The target was a helix-turn-helix domain protein from Streptomyces: MPGDKYELYGRPVPPHDPNADIMSVQESAFVLKCSVSHLRRWLAQNPKLRAYSGRRLVTNRKVRETYFRMNQSAKKQLQTAA

The starting binder was a nanobody, numbered sequentially along its chain: QVQLVETGGGLVQTGGSLRLSCKASGRTSSIYSMGWFRQAPGKERDFVAKILLLLGITTYADSVKGRFTISRDNASNMVYLLMNNLKPEDTAVYYCAAGKTMTDGPVSPEEVAYWGQGTQVTVSS

In silico complex, binder last:
Amino acid sequence: MPGDKYELYGRPVPPHDPNADIMSVQESAFVLKCSVSHLRRWLAQNPKLRAYSGRRLVTNRKVRETYFRMNQSAKKQLQTAA
Amino acid sequence: QVQLVETGGGLVQTGGSLRLSCKASGRTSSIYSMGWFRQAPGKERDFVAKILLLLGITTYADSVKGRFTISRDNASNMVYLLMNNLKPEDTAVYYCAAGKTMTDGPVSPEEVAYWGQGTQVTVSS
Repeated sequence: MPGDKYELYGRPVPPHDPNADIMSVQESAFVLKCSVSHLRRWLAQNPKLRAYSGRRLVTNRKVRETYFRMNQSAKKQLQTAA
Repeated sequence: QVQLVETGGGLVQTGGSLRLSCKASGRTSSIYSMGWFRQAPGKERDFVAKILLLLGITTYADSVKGRFTISRDNASNMVYLLMNNLKPEDTAVYYCAAGKTMTDGPVSPEEVAYWGQGTQVTVSS
């Protein structure tokens, strides 16, 4: 049974199946190494990439790859700024 | 500390196939990428392929695209390199490599955190 709404928006969690195409927002945040709130905000800013499994916001592999590549240059600048 | 052990090297004829395996052990939660480099005699260690362990995103050197496939099995901490349509210029010692960063694109040898001992691949004419 799904938990309350707070569990859906809580901290990142490891995916039950690390090879799955479809992941919850919490699982997606875990594999992307980002916060759930940042990922939800990014998905809100990119509505064509939002998808649902029932009432749950989810990502597929392509969406996670898109997120990762769009945010990589900002991440890279922060890692190399000394 | 992470240890990487390669298997699967050997001698094959041109056009043949090999699959290399690399097992990671130790503090494997500290690594976020694994991949392969190769070094031919008298040459520098060149990037071949990489996979991001959490995302499954792959990167290949141009010289191997379409012929080599990297894959992972996170449950066993294994990474594989399937090498098809091998050519004599693929002859090299192949090294498993692991990194602590989750970045897209090729990796220089200086960015590698852990190296395996290497396995010889020889492609005969």

All structures and changes in binding described here were predictions, not measurements.

The first trial gave the binder glutamine in place of Leu54, in CDR2, and tyrosine in place of Asp104, in CDR3. Leu54 had rested against target Val31, while Asp104 had touched target Phe68 and formed a salt bridge with target Arg69. Relative to the starting design, the pair was predicted to strongly disfavor complex formation and was dropped. No reliable pose emerged, but losing a nonpolar contact and a charge pair was a plausible cause.

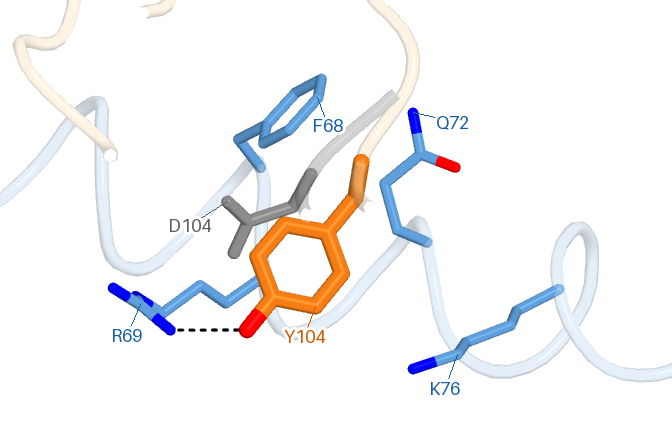
Tyrosine in place of Asp104 near target Phe68 and Arg69, with the old side chain gray, the new one orange and target residues blue. Dashes in these pictures mark polar contacts in a single prediction; the description keeps to bonds found in a majority of the models.

The second trial put lysine in place of Leu52, a CDR2 residue lying against target Phe68, and glutamate in place of the salt-bridging Asp104. This variant was expected to bind far less strongly than the starting design, and its placement was uncertain. Glutamate preserved the negative charge, so its extra length or a charged lysine beside the aromatic ring may have been responsible.

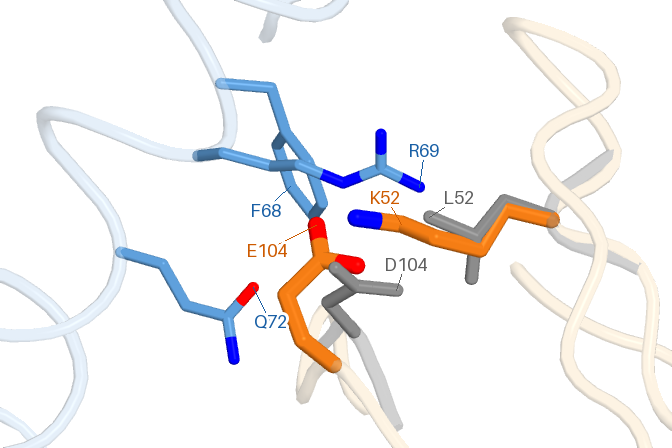
Glutamate in place of Asp104 and lysine in place of Leu52, overlaid on the earlier pose near target Phe68 and Arg69.

The third trial combined glycine in place of Tyr32, which reached from CDR1 to target Lys33, with leucine in place of Ile57, which met target Glu65 and Phe68 from CDR2. For predicted binding the pair was essentially inconsequential, and the starting design was retained. Gly32 had no stable partner, and binder Leu55 lost target Val31. Leu57 kept both neighbors and added target Arg69, perhaps offsetting those losses.

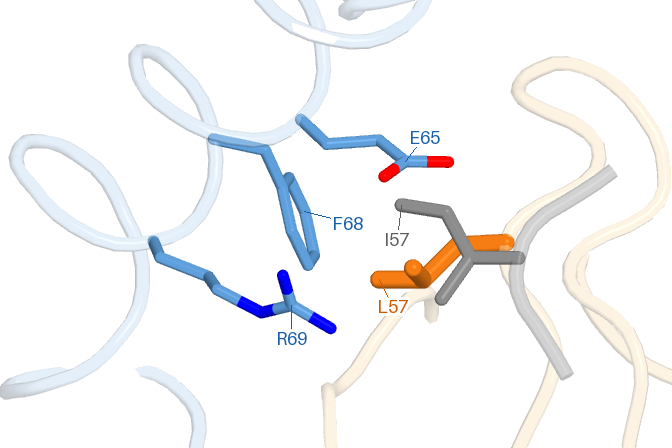
Leucine in place of Ile57 beside target Glu65, Phe68 and Arg69.

In the fourth trial, valine in place of Leu52 and asparagine in place of Asp104 altered two neighbors of target Phe68. The computed effect on binding was unfavorable relative to the start. No dependable pose was found, although valine's shorter reach and asparagine's lack of charge toward target Arg69 were both possible explanations.

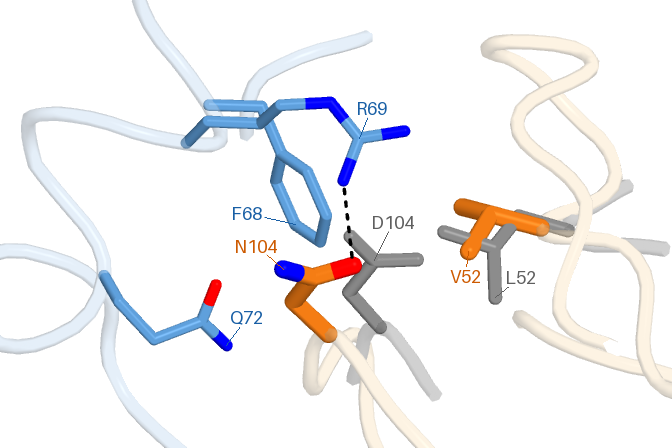
Asparagine in place of Asp104 and valine in place of Leu52 near target Phe68 and Arg69.

The fifth trial introduced lysine in place of Tyr32 and, in CDR3, tyrosine in place of Met102. Both original residues had touched target Lys33, and the methionine had also met target Leu32 and Phe68. Given these changes, the binder was predicted to bind far worse than the starting design and could not be placed reliably. Repulsion between lysines, or a rigid ring where flexible methionine had fitted, may have contributed.

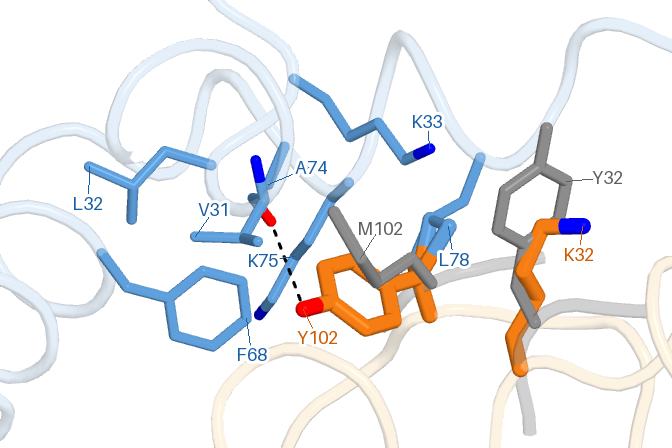
Tyrosine in place of Met102 and lysine in place of Tyr32 near target Leu32, Lys33 and Phe68.

The sixth trial put leucine in place of Tyr32, beside target Lys33, and tryptophan in place of Leu54, beside target Val31. Predicted binding improved, and the variant became the best design so far. Binder Leu32 maintained the lysine contact, while Trp54 spread across target Pro15, Pro18, Phe30 and Val31. Framework Asn74 of the binder also gained a hydrogen bond to the backbone of target Pro18. The broad indole ring probably suited this nonpolar patch, though the two changes were not separated here.

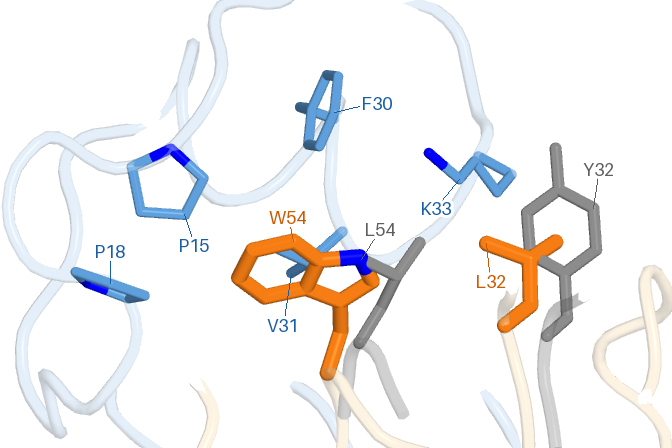
Tryptophan in place of Leu54 and leucine in place of Tyr32 with target Pro15, Pro18, Phe30, Val31 and Lys33.

The seventh trial tested glycine in place of Met102, removing the side chain that lay against target Leu32, Lys33 and Phe68. Relative to the best design so far, this was predicted to strongly disfavor complex formation, and methionine was retained. Although the pose was unresolved, this single change suggested that the methionine supplied important nonpolar packing, or that glycine made CDR3 too flexible.

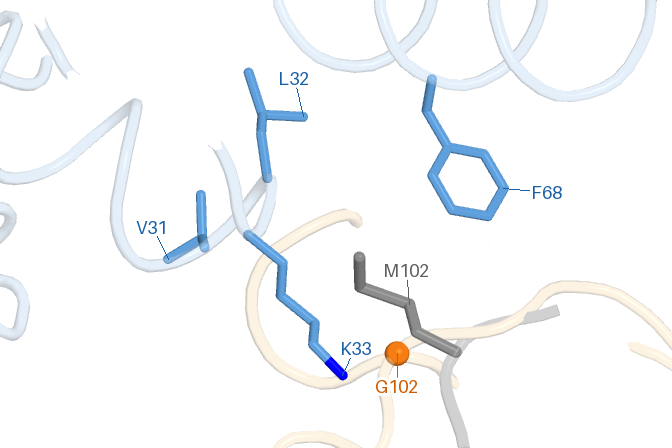
Glycine in place of Met102 near target Leu32, Lys33 and Phe68.

The eighth trial put tyrosine in place of Thr103, a CDR3 residue that only grazed target Phe68 and Gln72. The variant was expected to bind less strongly than the best design so far and was set aside. Tyrosine brushed the same residues just as lightly, so the contacts did not explain the decline.

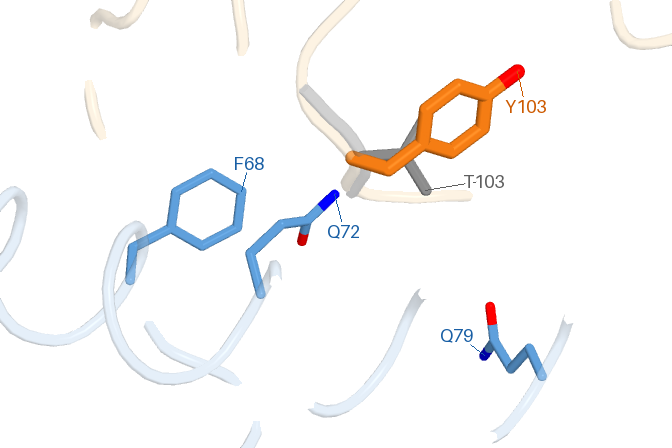
Tyrosine in place of Thr103 near target Phe68 and Gln72.

The ninth trial paired lysine in place of Ile57, which adjoined target Glu65 and Phe68, with serine in place of Asp104, the partner of target Arg69. For predicted binding the pair was very harmful, and it was discarded. No trustworthy pose remained. Any attraction between lysine and the target glutamate was presumably outweighed by poorer packing or the missing salt bridge.

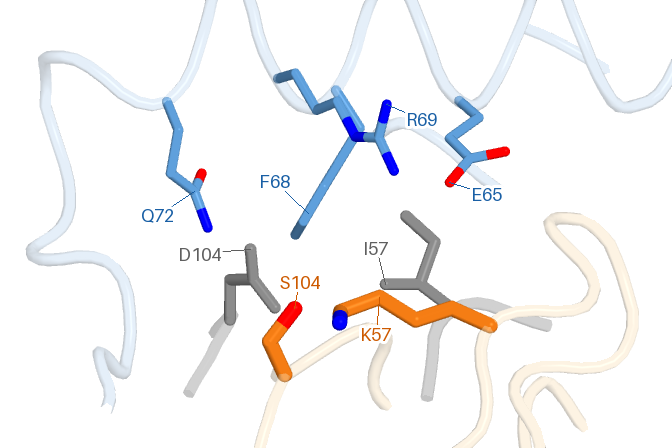
Serine in place of Asp104 and lysine in place of Ile57 near target Glu65, Phe68 and Arg69.

The tenth trial examined alanine in place of Trp54, whose ring covered target Pro15, Pro18, Phe30 and Val31. The computed effect on binding was highly unfavorable, so tryptophan stayed. Alanine reached only target Val31, supporting the inference that wider coverage of this patch mattered.

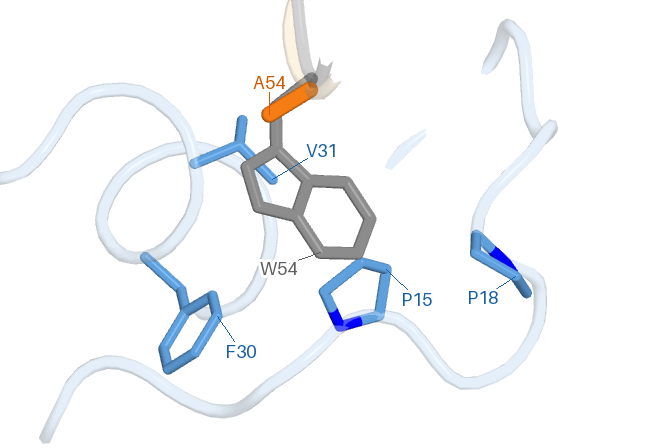
Alanine in place of Trp54 with target Pro15, Pro18, Phe30 and Val31.

The eleventh trial put proline in place of Trp54, on that same patch, and valine in place of Ile31, a CDR1 residue without a stable target contact. With these changes the binder was predicted to bind better, and it became the best design so far. The pose shifted. Pro54 lay against target Pro18, Met23 and Val31, and its backbone formed a hydrogen bond with target Arg64, while binder Val31 grazed target Pro18.

Elsewhere, binder Leu32, Leu55 and Ile57 gained contacts with target Pro18, Arg64 and Arg69, respectively. Binder Leu52 left target Phe68, Leu55 left target Leu32, and Asp73 lost a hydrogen bond to target Asn19. Proline's rigid ring may have shaped CDR2 for a different fit, although a contribution from the valine could not be excluded.

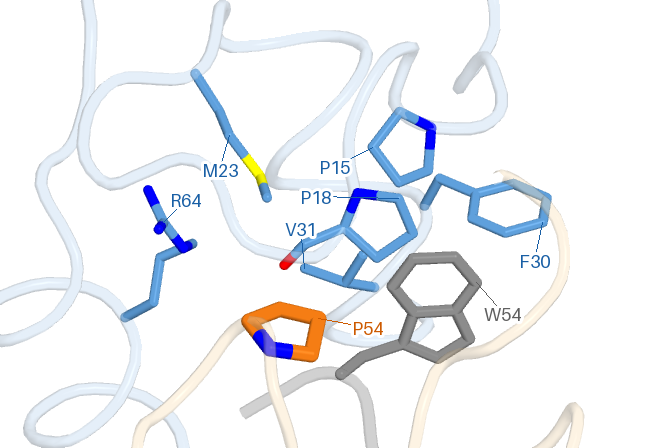
Proline in place of Trp54 with target Pro18, Met23, Val31 and Arg64.

The twelfth trial introduced leucine in place of Thr28, in CDR1, and threonine in place of Pro54. Thr28 had skimmed target Pro18, while the proline had engaged target Pro18, Met23, Val31 and Arg64. Predicted binding weakened greatly relative to the best design so far, which was kept. Leu28 found no lasting partner, and Thr54 met only target Val31, hydrogen bonding to its backbone. The pose moved again, reversing much of the previous rearrangement, which suggested that proline had helped sustain it.

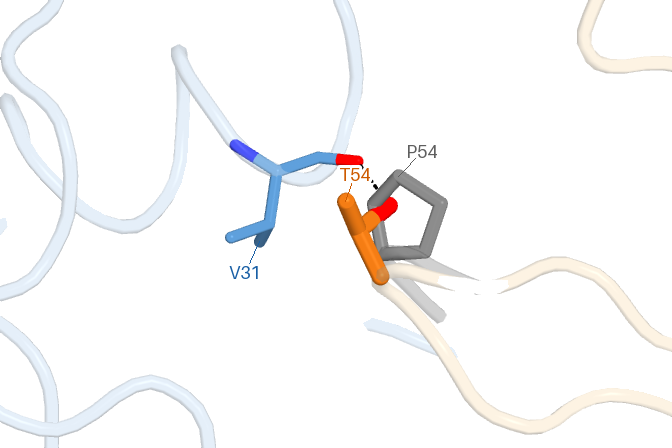
Threonine in place of Pro54 beside target Val31, with the earlier binder overlaid on the new pose.

The thirteenth trial gave the binder alanine in place of Leu32, which rested on target Pro18, and isoleucine in place of Leu53, a CDR2 residue in light contact with target Pro18, Asn19 and Arg61. Relative to the best design so far, the pair was predicted to strongly disfavor complex formation and was dropped. The pose was uncertain, but shortening binder Leu32 may have uncovered the target proline.

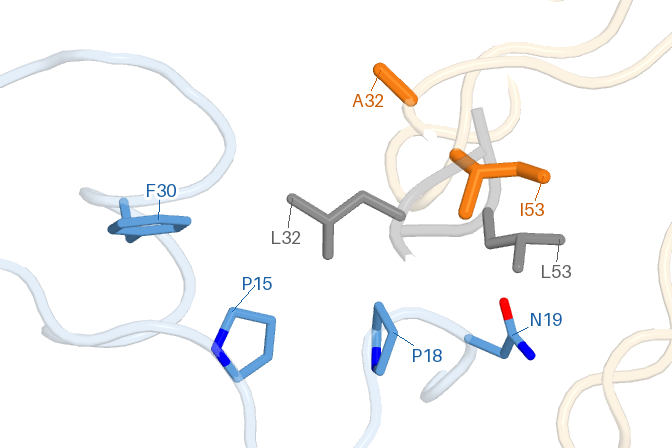
Isoleucine in place of Leu53 and alanine in place of binder Leu32 near target Pro18 and Asn19.

The fourteenth trial combined proline in place of Thr28, at the edge of target Pro18, with asparagine in place of Asp104, which now touched target Phe68 without its earlier salt bridge. The variant was expected to bind less strongly than the best design so far and was not kept. Pro28 made no steady contact, while Asn104 retained target Phe68 and added a hydrogen bond to target Gln72. Binder Leu32 and Pro54 both lost target Pro18, and framework Arg72 lost target Arg61. These losses may have outweighed the gains, which included binder Leu52 meeting target Phe68 and Leu53 meeting target Pro18.

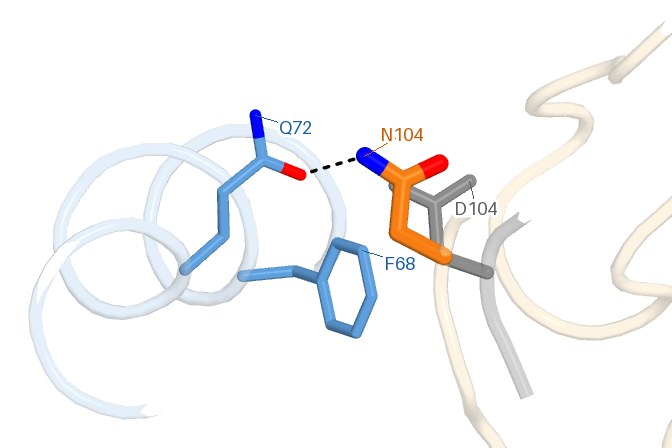
Asparagine in place of Asp104 beside target Phe68 and Gln72.

The fifteenth trial gave the binder isoleucine in place of both Val31 and Leu53. Each had brushed target Pro18, and Leu53 had also grazed target Asn19 and Arg61. For predicted binding the pair was harmful, and it was set aside. Ile31 remained peripheral, whereas Ile53 sat more firmly against target Pro18 and Asn19, so the contacts offered no clear explanation.

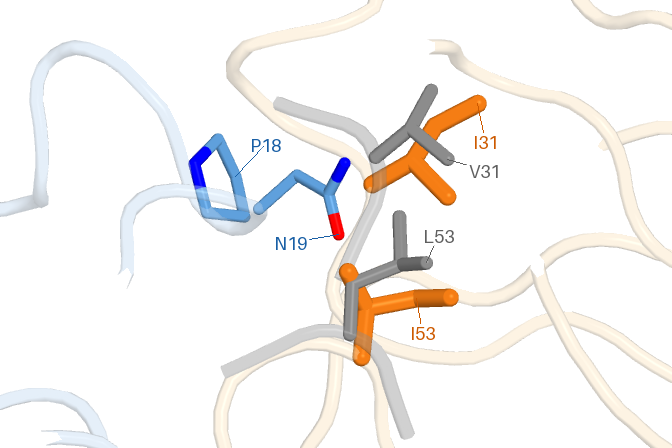
Isoleucine in place of binder Leu53 and Val31 near target Pro18 and Asn19.

The sixteenth trial tested valine in place of Leu55, which lay against Arg64 and Phe68 on a target helix. The computed effect on binding was favorable, making this the best design so far. Val55 kept both contacts and added target Glu65, while binder Leu52 and Met102 regained target Phe68. The shorter, branched side chain probably let CDR2 and CDR3 settle more closely around the helix.

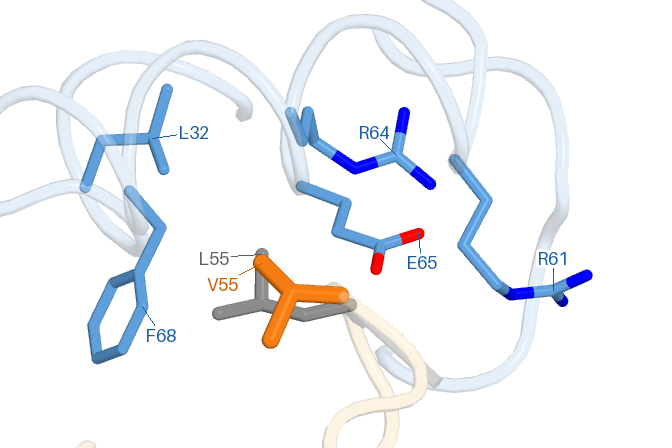
Valine in place of Leu55 beside target Arg64, Glu65 and Phe68.

The seventeenth trial put leucine in place of both Pro54 and Met102. The proline had engaged target Pro18, Met23, Val31 and Arg64, and the methionine had spanned target Val31 and Phe68. Given both leucines, the binder was predicted to bind far worse than the best design so far, and no reliable pose emerged. Because both sites remained nonpolar, shape or backbone constraint probably mattered at one or both.

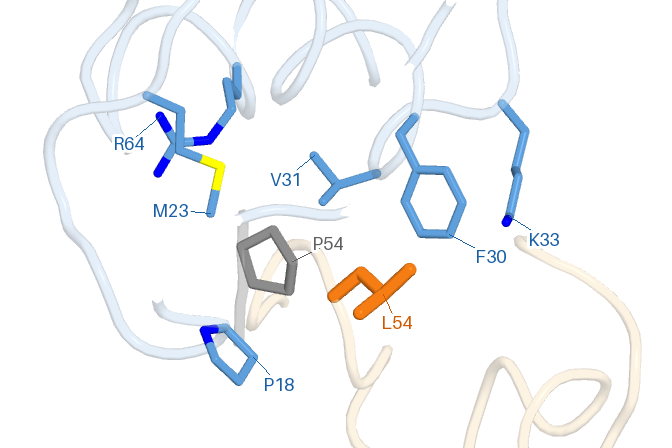
Leucine in place of Pro54 near target Pro18, Met23, Val31 and Arg64.

The best design overall came from the sixteenth trial and was predicted to bind far better than the start, with a confidently modelled interface. It carried valine in place of Ile31, leucine in place of Tyr32, proline in place of Leu54 and valine in place of Leu55: QVQLVETGGGLVQTGGSLRLSCKASGRTSSVLSMGWFRQAPGKERDFVAKILLPVGITTYADSVKGRFTISRDNASNMVYLLMNNLKPEDTAVYYCAAGKTMTDGPVSPEEVAYWGQGTQVTVSS

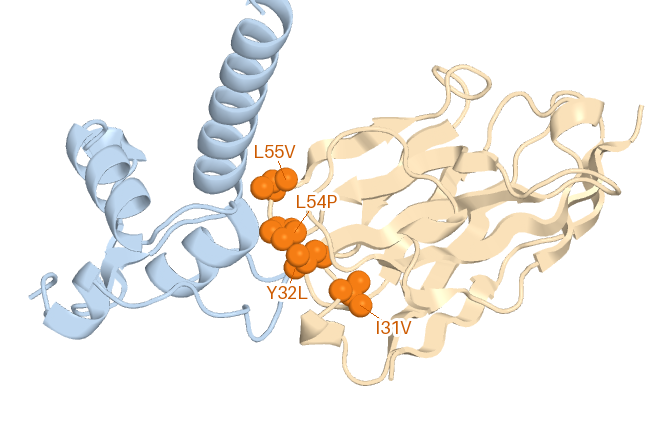
The whole final complex, with the target pale blue, the binder pale orange and side chains differing from the start as orange spheres.

Taken together, the predictions favored closely fitting nonpolar side chains on two target surfaces. Around target Phe68, these were binder Leu52, a compact valine at 55, isoleucine or possibly leucine at 57, and flexible Met102. Around target Pro18 and Val31, they favored a ring at binder position 54, either broad tryptophan or, in the best design, proline supported by binder Leu32. Hydrogen bonds from framework Arg72, Asp73 and Ser76 to target Asn19 completed the modelled interface.

The predictions argued directly against alanine at binder position 54, glycine at 102 and tyrosine at 103. They also favored keeping Asp104 and Leu53 and avoiding lysine at 32, 52 or 57 and polar residues at 54, although those preferences rested on paired changes and were less certain.